The target is a STAS domain-containing protein from Mycobacteriaceae: MTFRRPRTRRRHRDRARFVCRVEHSTTIVAVRGDIDGSNAYDLLQEARGRTVIRHAPLILDLTAVTFLGADGLRTLLAISRRHASTAPPWIVVPGRAASRLLQIGDTARQIPTAESVHEALTILFWDDLVNG

The starting binder is a 121-residue nanobody (VHH): QVQLVESGGGLVQAGGSLRLSCAASGRTDSIDSSGWFRQAPGKEREFVAVVRTSDGKTDYAHSVKGRFTISRDNAKNTVYLQMNSLKPEDTAVYYCAVRYKRQGNYLPIYWGQGTQVTVSS

In silico complex, binder last:
């Protein structure tokens, strides 16, 4: 059964949206809205799909995220722990909302971050130069 | 841990030259590349130049090719940026950075405190 949005009101599961684009051979997955228990699985599937299937570096852009809950943090940590050393690198651009949670919940700095998409692209460029 | 000590910034007239230095000390034996980035007021931090430790391979931002030269003294663990034909748009805080070998997904890059370069017209 194909689901559509037949009404003008948003539902809880539509509290965040994901868009993807490619810049300089890097996949950028941009998230907008709130990430909580109702949508954290979509975040994991999108991130894992891009990291594994395309074999391209990934930037997870959370700069337009207004809320990141504990389930969102757990999802990011799970992605980091499952990231194979042979897989292309990934970087999170957390933005204001996600930065607060990462400071508290990722004290071991398991999740790689950058301050902007531009910086993330630069870091990945540097990694490709050294490891390419 | 690594400590990065930057020097050589200052005020210079357009067309002039400056040489930036960045001395690395402490944990230096696994640094695989070193570089310079810069940040002008109101702009994002941007790549300027990089040099790979193992073979000295370099790369440059398009805006500085032919004018800037990065080099490294492996014995001193020091990286340099020779900046010639300076233009007012080169005005920025210049940051030294070093990269260690990638460790799984973690991309360990360490930044210096920065040194101001101001190019007057």
């Amino acid at each position: 059964m194909t689901f559509r949005r037949p009404r003008t009101r948003r539902r809880h599961r539509d509290r965040a949206r994901f868009v993807c684009r490619v810049e300089h051979s890097t996949t950028i997955v941009a998230v907008r809205g709130d990430i909580d228990g109702s949508n954290a699985y979509d975040l994991l599937q999108e991130a894992r799909g891009r990291t594994v299937i395309r074999h391209a570096p990934l930037i997870l852009d959370l700069t337009a995220v207004t809320f990141l809950g504990a389930d969102g943090l757990r999802t990011l940590l799970a992605i980091s722990r499952r990231h194979a050393s042979t897989a292309p690198p990934w970087i999170v651009v957390p933005g204001r909302a996600a930065s607060r949670l990462l400071q508290i919940g990722d004290t071991a700095r398991q999740i790689p971050t950058a301050e902007s998409v531009h910086e993330a692209l630069t870091i990945l460029f540097w990694d490709d130069l050294v490891n390419g | 841990q690594v400590q990065l000590v930057e020097s050589g910034g200052g005020l210079v007239q357009a067309g002039g030259s400056l040489r930036l230095s960045c001395a690395a000390s402490g944990r230096t034996d696994s640094i695989d590349s070193s570089g310079w980035f810069r940040q002008a007021p109101g702009k994002e931090r941007e790549f300027v130049a990089v040099v790979r430790t193992s073979d000295g391979k370099t790369d440059y931002a398009h805006s500085v090719k032919g004018r800037f030269t990065i080099s490294r003294d492996n014995a001193k663990n020091t990286v340099y940026l020779q900046m010639n034909s300076l233009k007012p748009e080169d005005t920025a805080v210049y940051y030294c950075a070093v990269r260690y070998k990638r460790q799984g997904n973690y991309l360990p890059i360490y930044w210096g405190q920065g040194t101001q370069v101001t190019v007057s017209s």

Numbering is sequential along each chain, not by an antibody scheme. All structures and binding outcomes here are computational predictions, and none has been measured.

The site centers on a target helix that presents T122, I123, F125, W126, L129 and V130. Binder residues S33, F37, V50, A97, R99 and I109 surround target W126, while binder R99 and R102 form salt bridges to target D127. CDR3 also reaches past the helix to target I91, R109 and P112.

## Trial 1: A97F and R102M

Binder A97 lies against target W126, and R102 touches target P89 and pairs with D127. With both substitutions, computed binding falls sharply and no reliable pose emerges. Phenylalanine may crowd the tryptophan and methionine cannot form a salt bridge, but their effects are not separated.

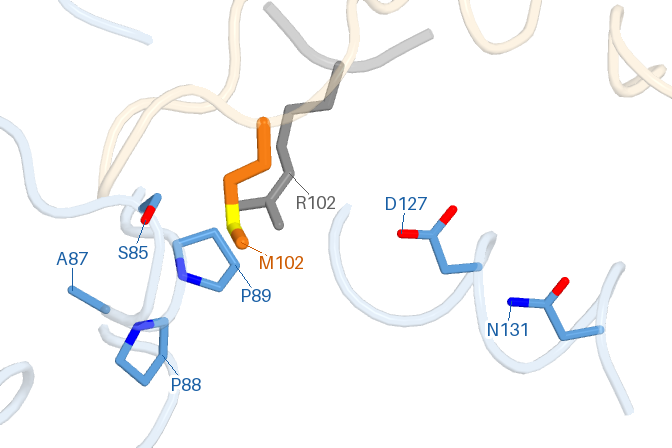
R102M, with the old side chain gray, the new one orange, and target residues including P89 and D127 blue. In every panel, a dashed line is a polar contact in that particular model; a bond that most other predictions lack is treated as absent in the text.

## Trial 2: A97D

The alanine against target W126 now changes alone, to aspartate. The variant badly underperforms the starting design in silico, and the model cannot place it with confidence. Burying a charge beside the indole ring is the likely cost.

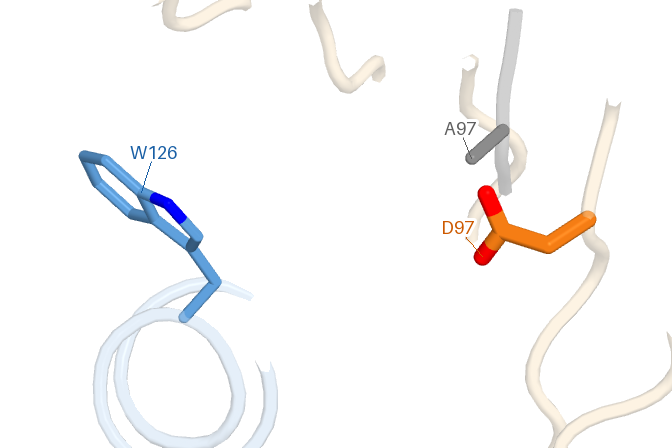
A97D beside target W126.

## Trial 3: G35Y and N105E

Binder G35 in CDR1 grazes target W126. N105 in CDR3 hydrogen bonds to target H83 and the W90 backbone, and rests against P112. By the model, the variant is far less likely to bind, and its pose is uncertain. Tyrosine may not fit, or glutamate may disrupt the asparagine's hydrogen bonds.

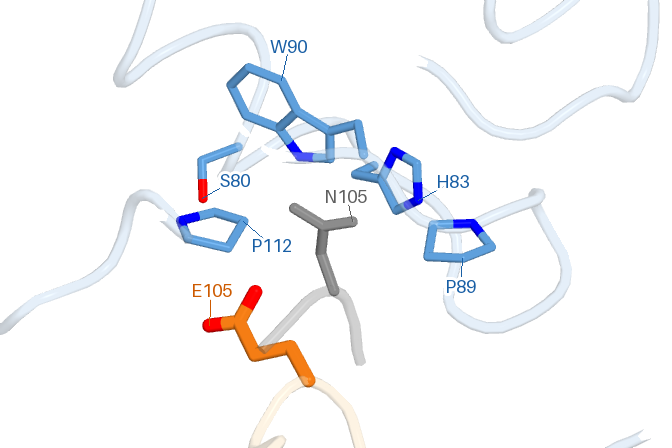
N105E laid onto the earlier pose, near target H83, W90 and P112.

## Trial 4: D32I and P108S

Binder D32 in CDR1 touches target V130, while P108 in CDR3 has no lasting contact. Computed binding goes up, and this becomes the running best.

I32 makes no consistent contact and S108 only brushes target E119 and I123, but the pose shifts. Binder F47 gains target L129, binder V50 gains target V130, and binder N105 trades its bond to the target W90 backbone for a main-chain bond with R109. Binder R45 loses its bond to target H118. Removing proline may let CDR3 settle differently, though either substitution could be responsible.

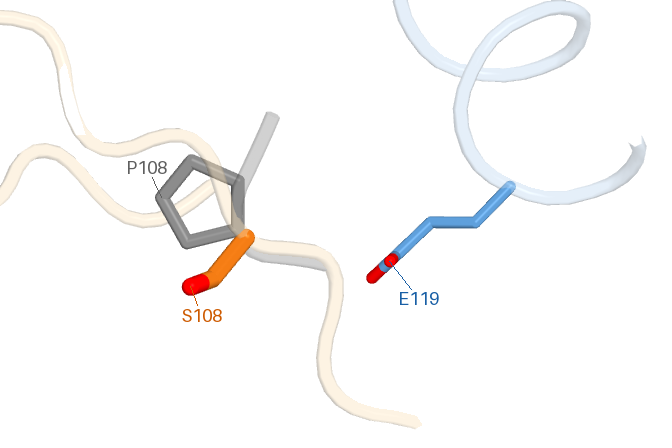
P108S near target E119, with the old binder laid onto the new pose.

## Trial 5: L107I

In the running best, binder L107 sits among target I91, P112 and I123, and its backbone bonds to that of T113. Isoleucine sends computed binding steeply down, leaving no dependable pose. Branching closer to the backbone probably disturbs the packing or the main-chain pairing.

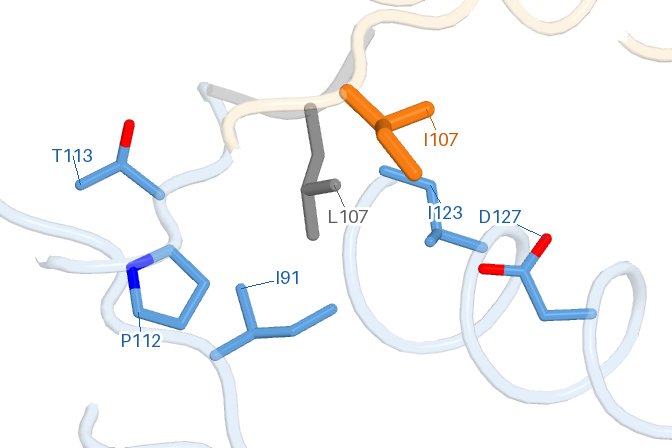
L107I laid onto the earlier pose, among target I91, P112, T113 and I123.

## Trial 6: G35S

Binder G35, in marginal contact with target W126, becomes serine. The variant underperforms by a wide margin in silico and has no convincing placement. Together with the tyrosine variant, this suggests that position 35 has little room for any side chain.

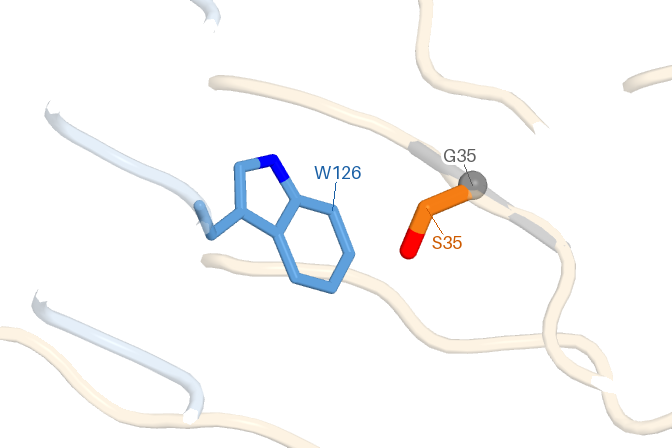
G35S laid onto the earlier pose, beside target W126.

## Trial 7: I109Y

Binder I109 in CDR3 lies across target T122, I123 and W126, and its backbone bonds to E119. Tyrosine makes binding much less likely, by the model. Of those partners it keeps only I123. The pose shifts, picking up target H118 and H83 while losing packing elsewhere on W126 and V130. The larger ring appears to displace the binder along the helix.

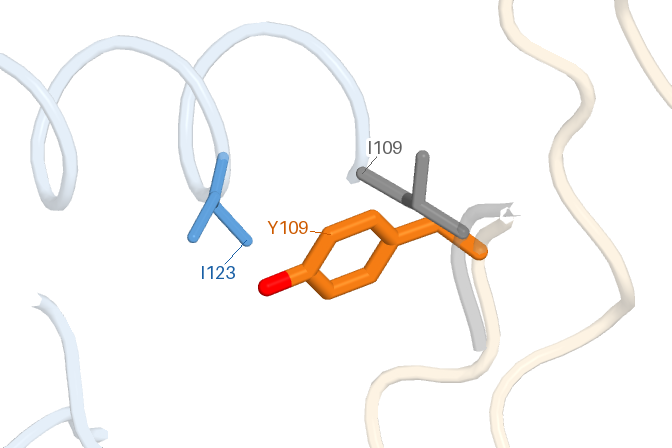
I109Y near target I123, with the old binder laid onto the new pose.

## Trial 8: K57R and L107I

Binder K57 in CDR2 hydrogen bonds to the target backbone at L129 and V130, and L107 nestles against target I91, P112 and I123. Computed binding drops heavily, with no trustworthy pose. L107I did the same alone, so little can be inferred about arginine except that it does not rescue the design.

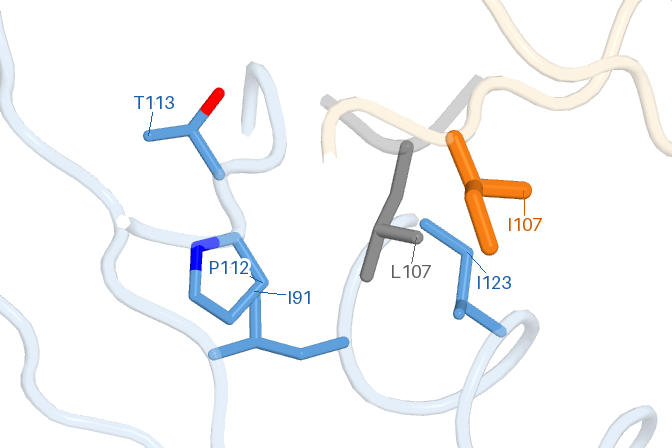
L107I with target I91, P112, T113 and I123.

## Trial 9: A97V

Valine adds two methyl groups to binder A97, which touches target W126. In silico, it greatly underperforms the running best. V97 still meets the tryptophan and binder L107 loses target P112, a small change that hardly explains the drop. Phenylalanine, aspartate and valine are all larger than alanine, so a size limit is plausible.

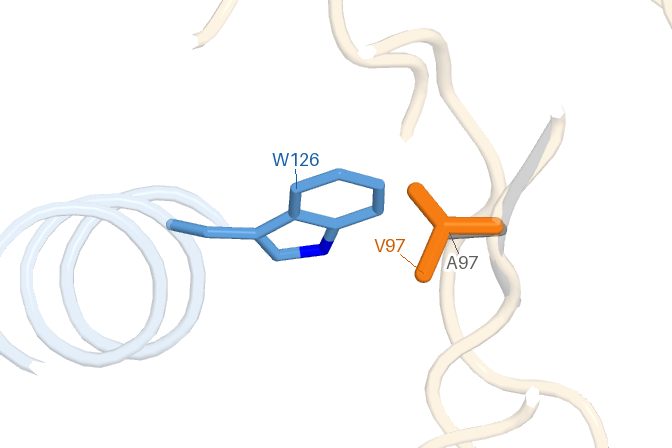
A97V beside target W126, with the old binder laid onto the new pose.

## Trial 10: R52L

Binder R52 in CDR2 leans on target V130 and hydrogen bonds to its backbone. With leucine, the model finds binding far less likely and settles on no clear pose. The helix end probably suits a long hydrogen bond donor better than a shorter hydrocarbon.

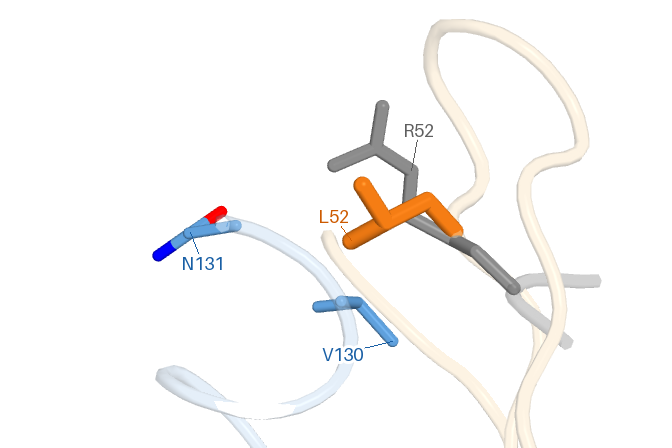
R52L near target V130 and N131.

## Trial 11: D59H and Y106H

Binder D59 in CDR2 only skims target L129, while Y106 in CDR3 rests on target R109 and T113. The pair strongly outperforms in silico and joins the running best.

H59 packs against target L129 and hydrogen bonds to its backbone, whereas H106 keeps just a light touch on target T113. Binder R102 gains bonds to the target backbone at R109 and Q110, plus contact with P112, and binder N105 loses its main-chain bond with target R109. Histidine can donate to a carbonyl as aspartate normally cannot, and a smaller ring at 106 may let CDR3 rearrange. Either could account for the gain.

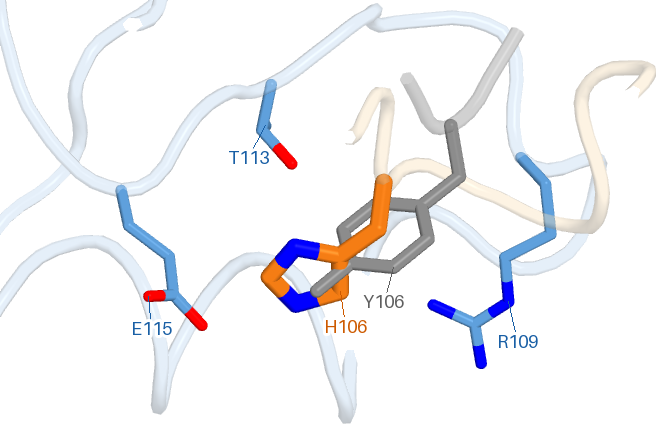
Y106H with target R109, T113 and E115.

## Trial 12: H59D and S108P

Both substitutions restore starting residues. Binder H59 bonds to the target L129 backbone, and S108 lightly touches target E119 and I123. Computed binding goes down a long way.

D59 touches target L129 without the hydrogen bond, and P108 has no stable contact. The pose shifts, and binder F47 and V50 lose the packing gained in trial 4. Since I32 is still present, this hints that S108 supports that pose, although the two reversions are confounded.

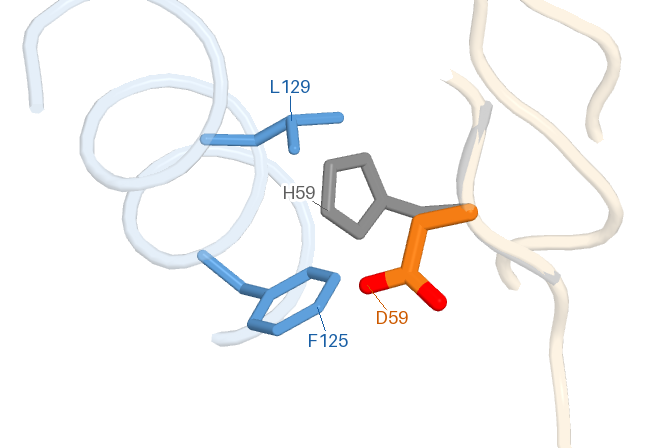
H59D near target F125 and L129, with the old binder laid onto the new pose.

## Trial 13: S34K and N105T

Binder S34 in CDR1 scarcely reaches target W126. Binder N105 hydrogen bonds to target D106, R109 and the I111 backbone, and through its own backbone to T113. The variant is less likely to bind, by the model.

K34 remains marginal. T105 keeps the bonds to target T113 and packing on R109, but loses the side-chain hydrogen bonds, and binder V50 parts from target L129 and V130. The lost polar network is a plausible cause, though lysine may contribute.

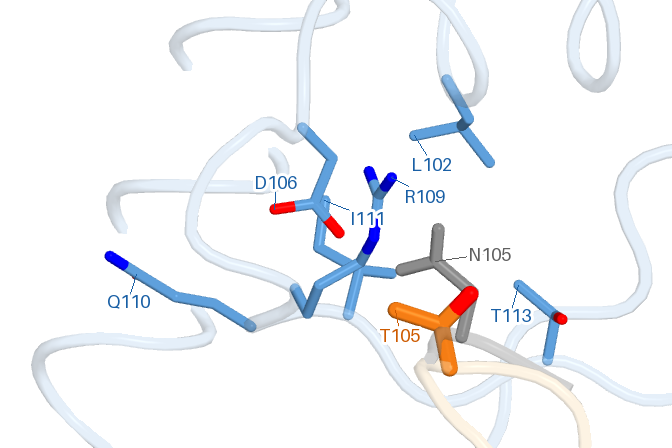
N105T among target D106, R109, I111 and T113.

## Trial 14: G104N and N105L

Binder G104 grazes target R109, next to the bonds from N105 to target D106, R109, I111 and T113. Computed binding declines severely. N104 adds no firm contact, L105 has no persistent partner, and binder V50 and R102 also lose contacts. Leucine's side chain cannot hydrogen bond, and replacing glycine may also strain the loop.

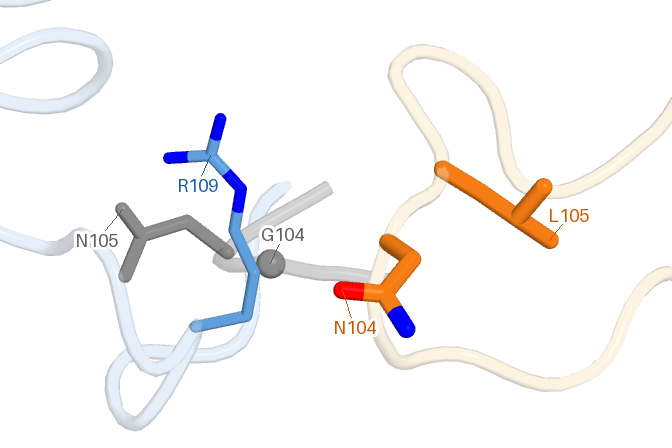
G104N and N105L near target R109, with the old binder laid onto the new pose.

## Trial 15: H106R

Binder H106 has only a glancing contact with target T113. Arginine outperforms it in silico and enters the running best. R106 lies against target E115 and forms salt bridges with E115 and E119. Its length and positive charge likely explain the gain, and here the substitution is isolated.

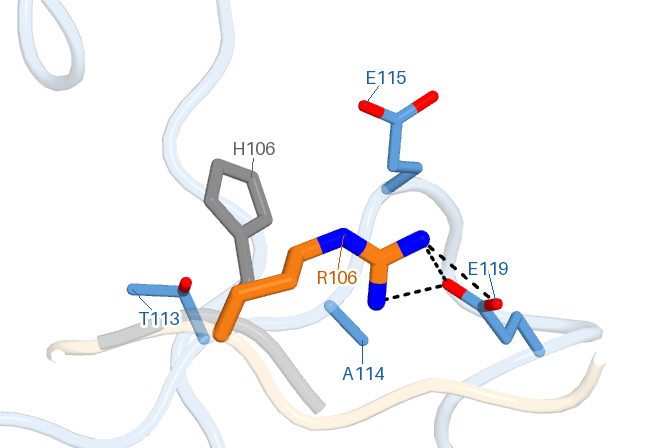
H106R with target T113, A114, E115 and E119.

## What the target wants

The best design carries D32I, D59H, Y106R and P108S, has a confidently predicted interface, and far outperforms the start in silico: QVQLVESGGGLVQAGGSLRLSCAASGRTDSIISSGWFRQAPGKEREFVAVVRTSDGKTHYAHSVKGRFTISRDNAKNTVYLQMNSLKPEDTAVYYCAVRYKRQGNRLSIYWGQGTQVTVSS

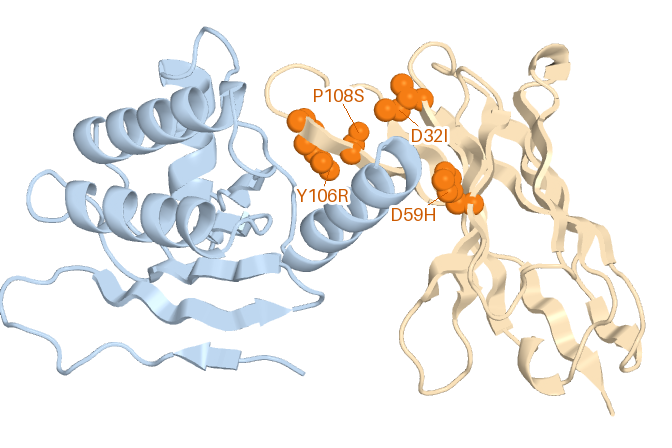
The final complex, with the target pale blue, the binder pale orange, and side chains that differ from the start as orange spheres.

The predictions favor a close fit around target W126, supplied by binder S33, F37, V50, A97, R99 and I109, with R99 also pairing with target D127. They favor keeping glycine at binder position 35, alanine at 97 and isoleucine at 109, since every variant with added bulk there fares much worse. The neighboring target patch of I91, P112 and I123 prefers leucine at binder position 107, even over isoleucine.

Around this core, the model favors hydrogen bond donors: binder R52 and H59 for the target backbone at V130 and L129, and binder R102 and N105 for the target loop from D106 to T113. Arginine at binder position 106 suits target E115 and E119. H59 and S108 are worth retaining, although support for them, as for R102 and N105, comes only from paired substitutions. The predictions argue against placing charge at position 97 or trading these donors for hydrophobic side chains.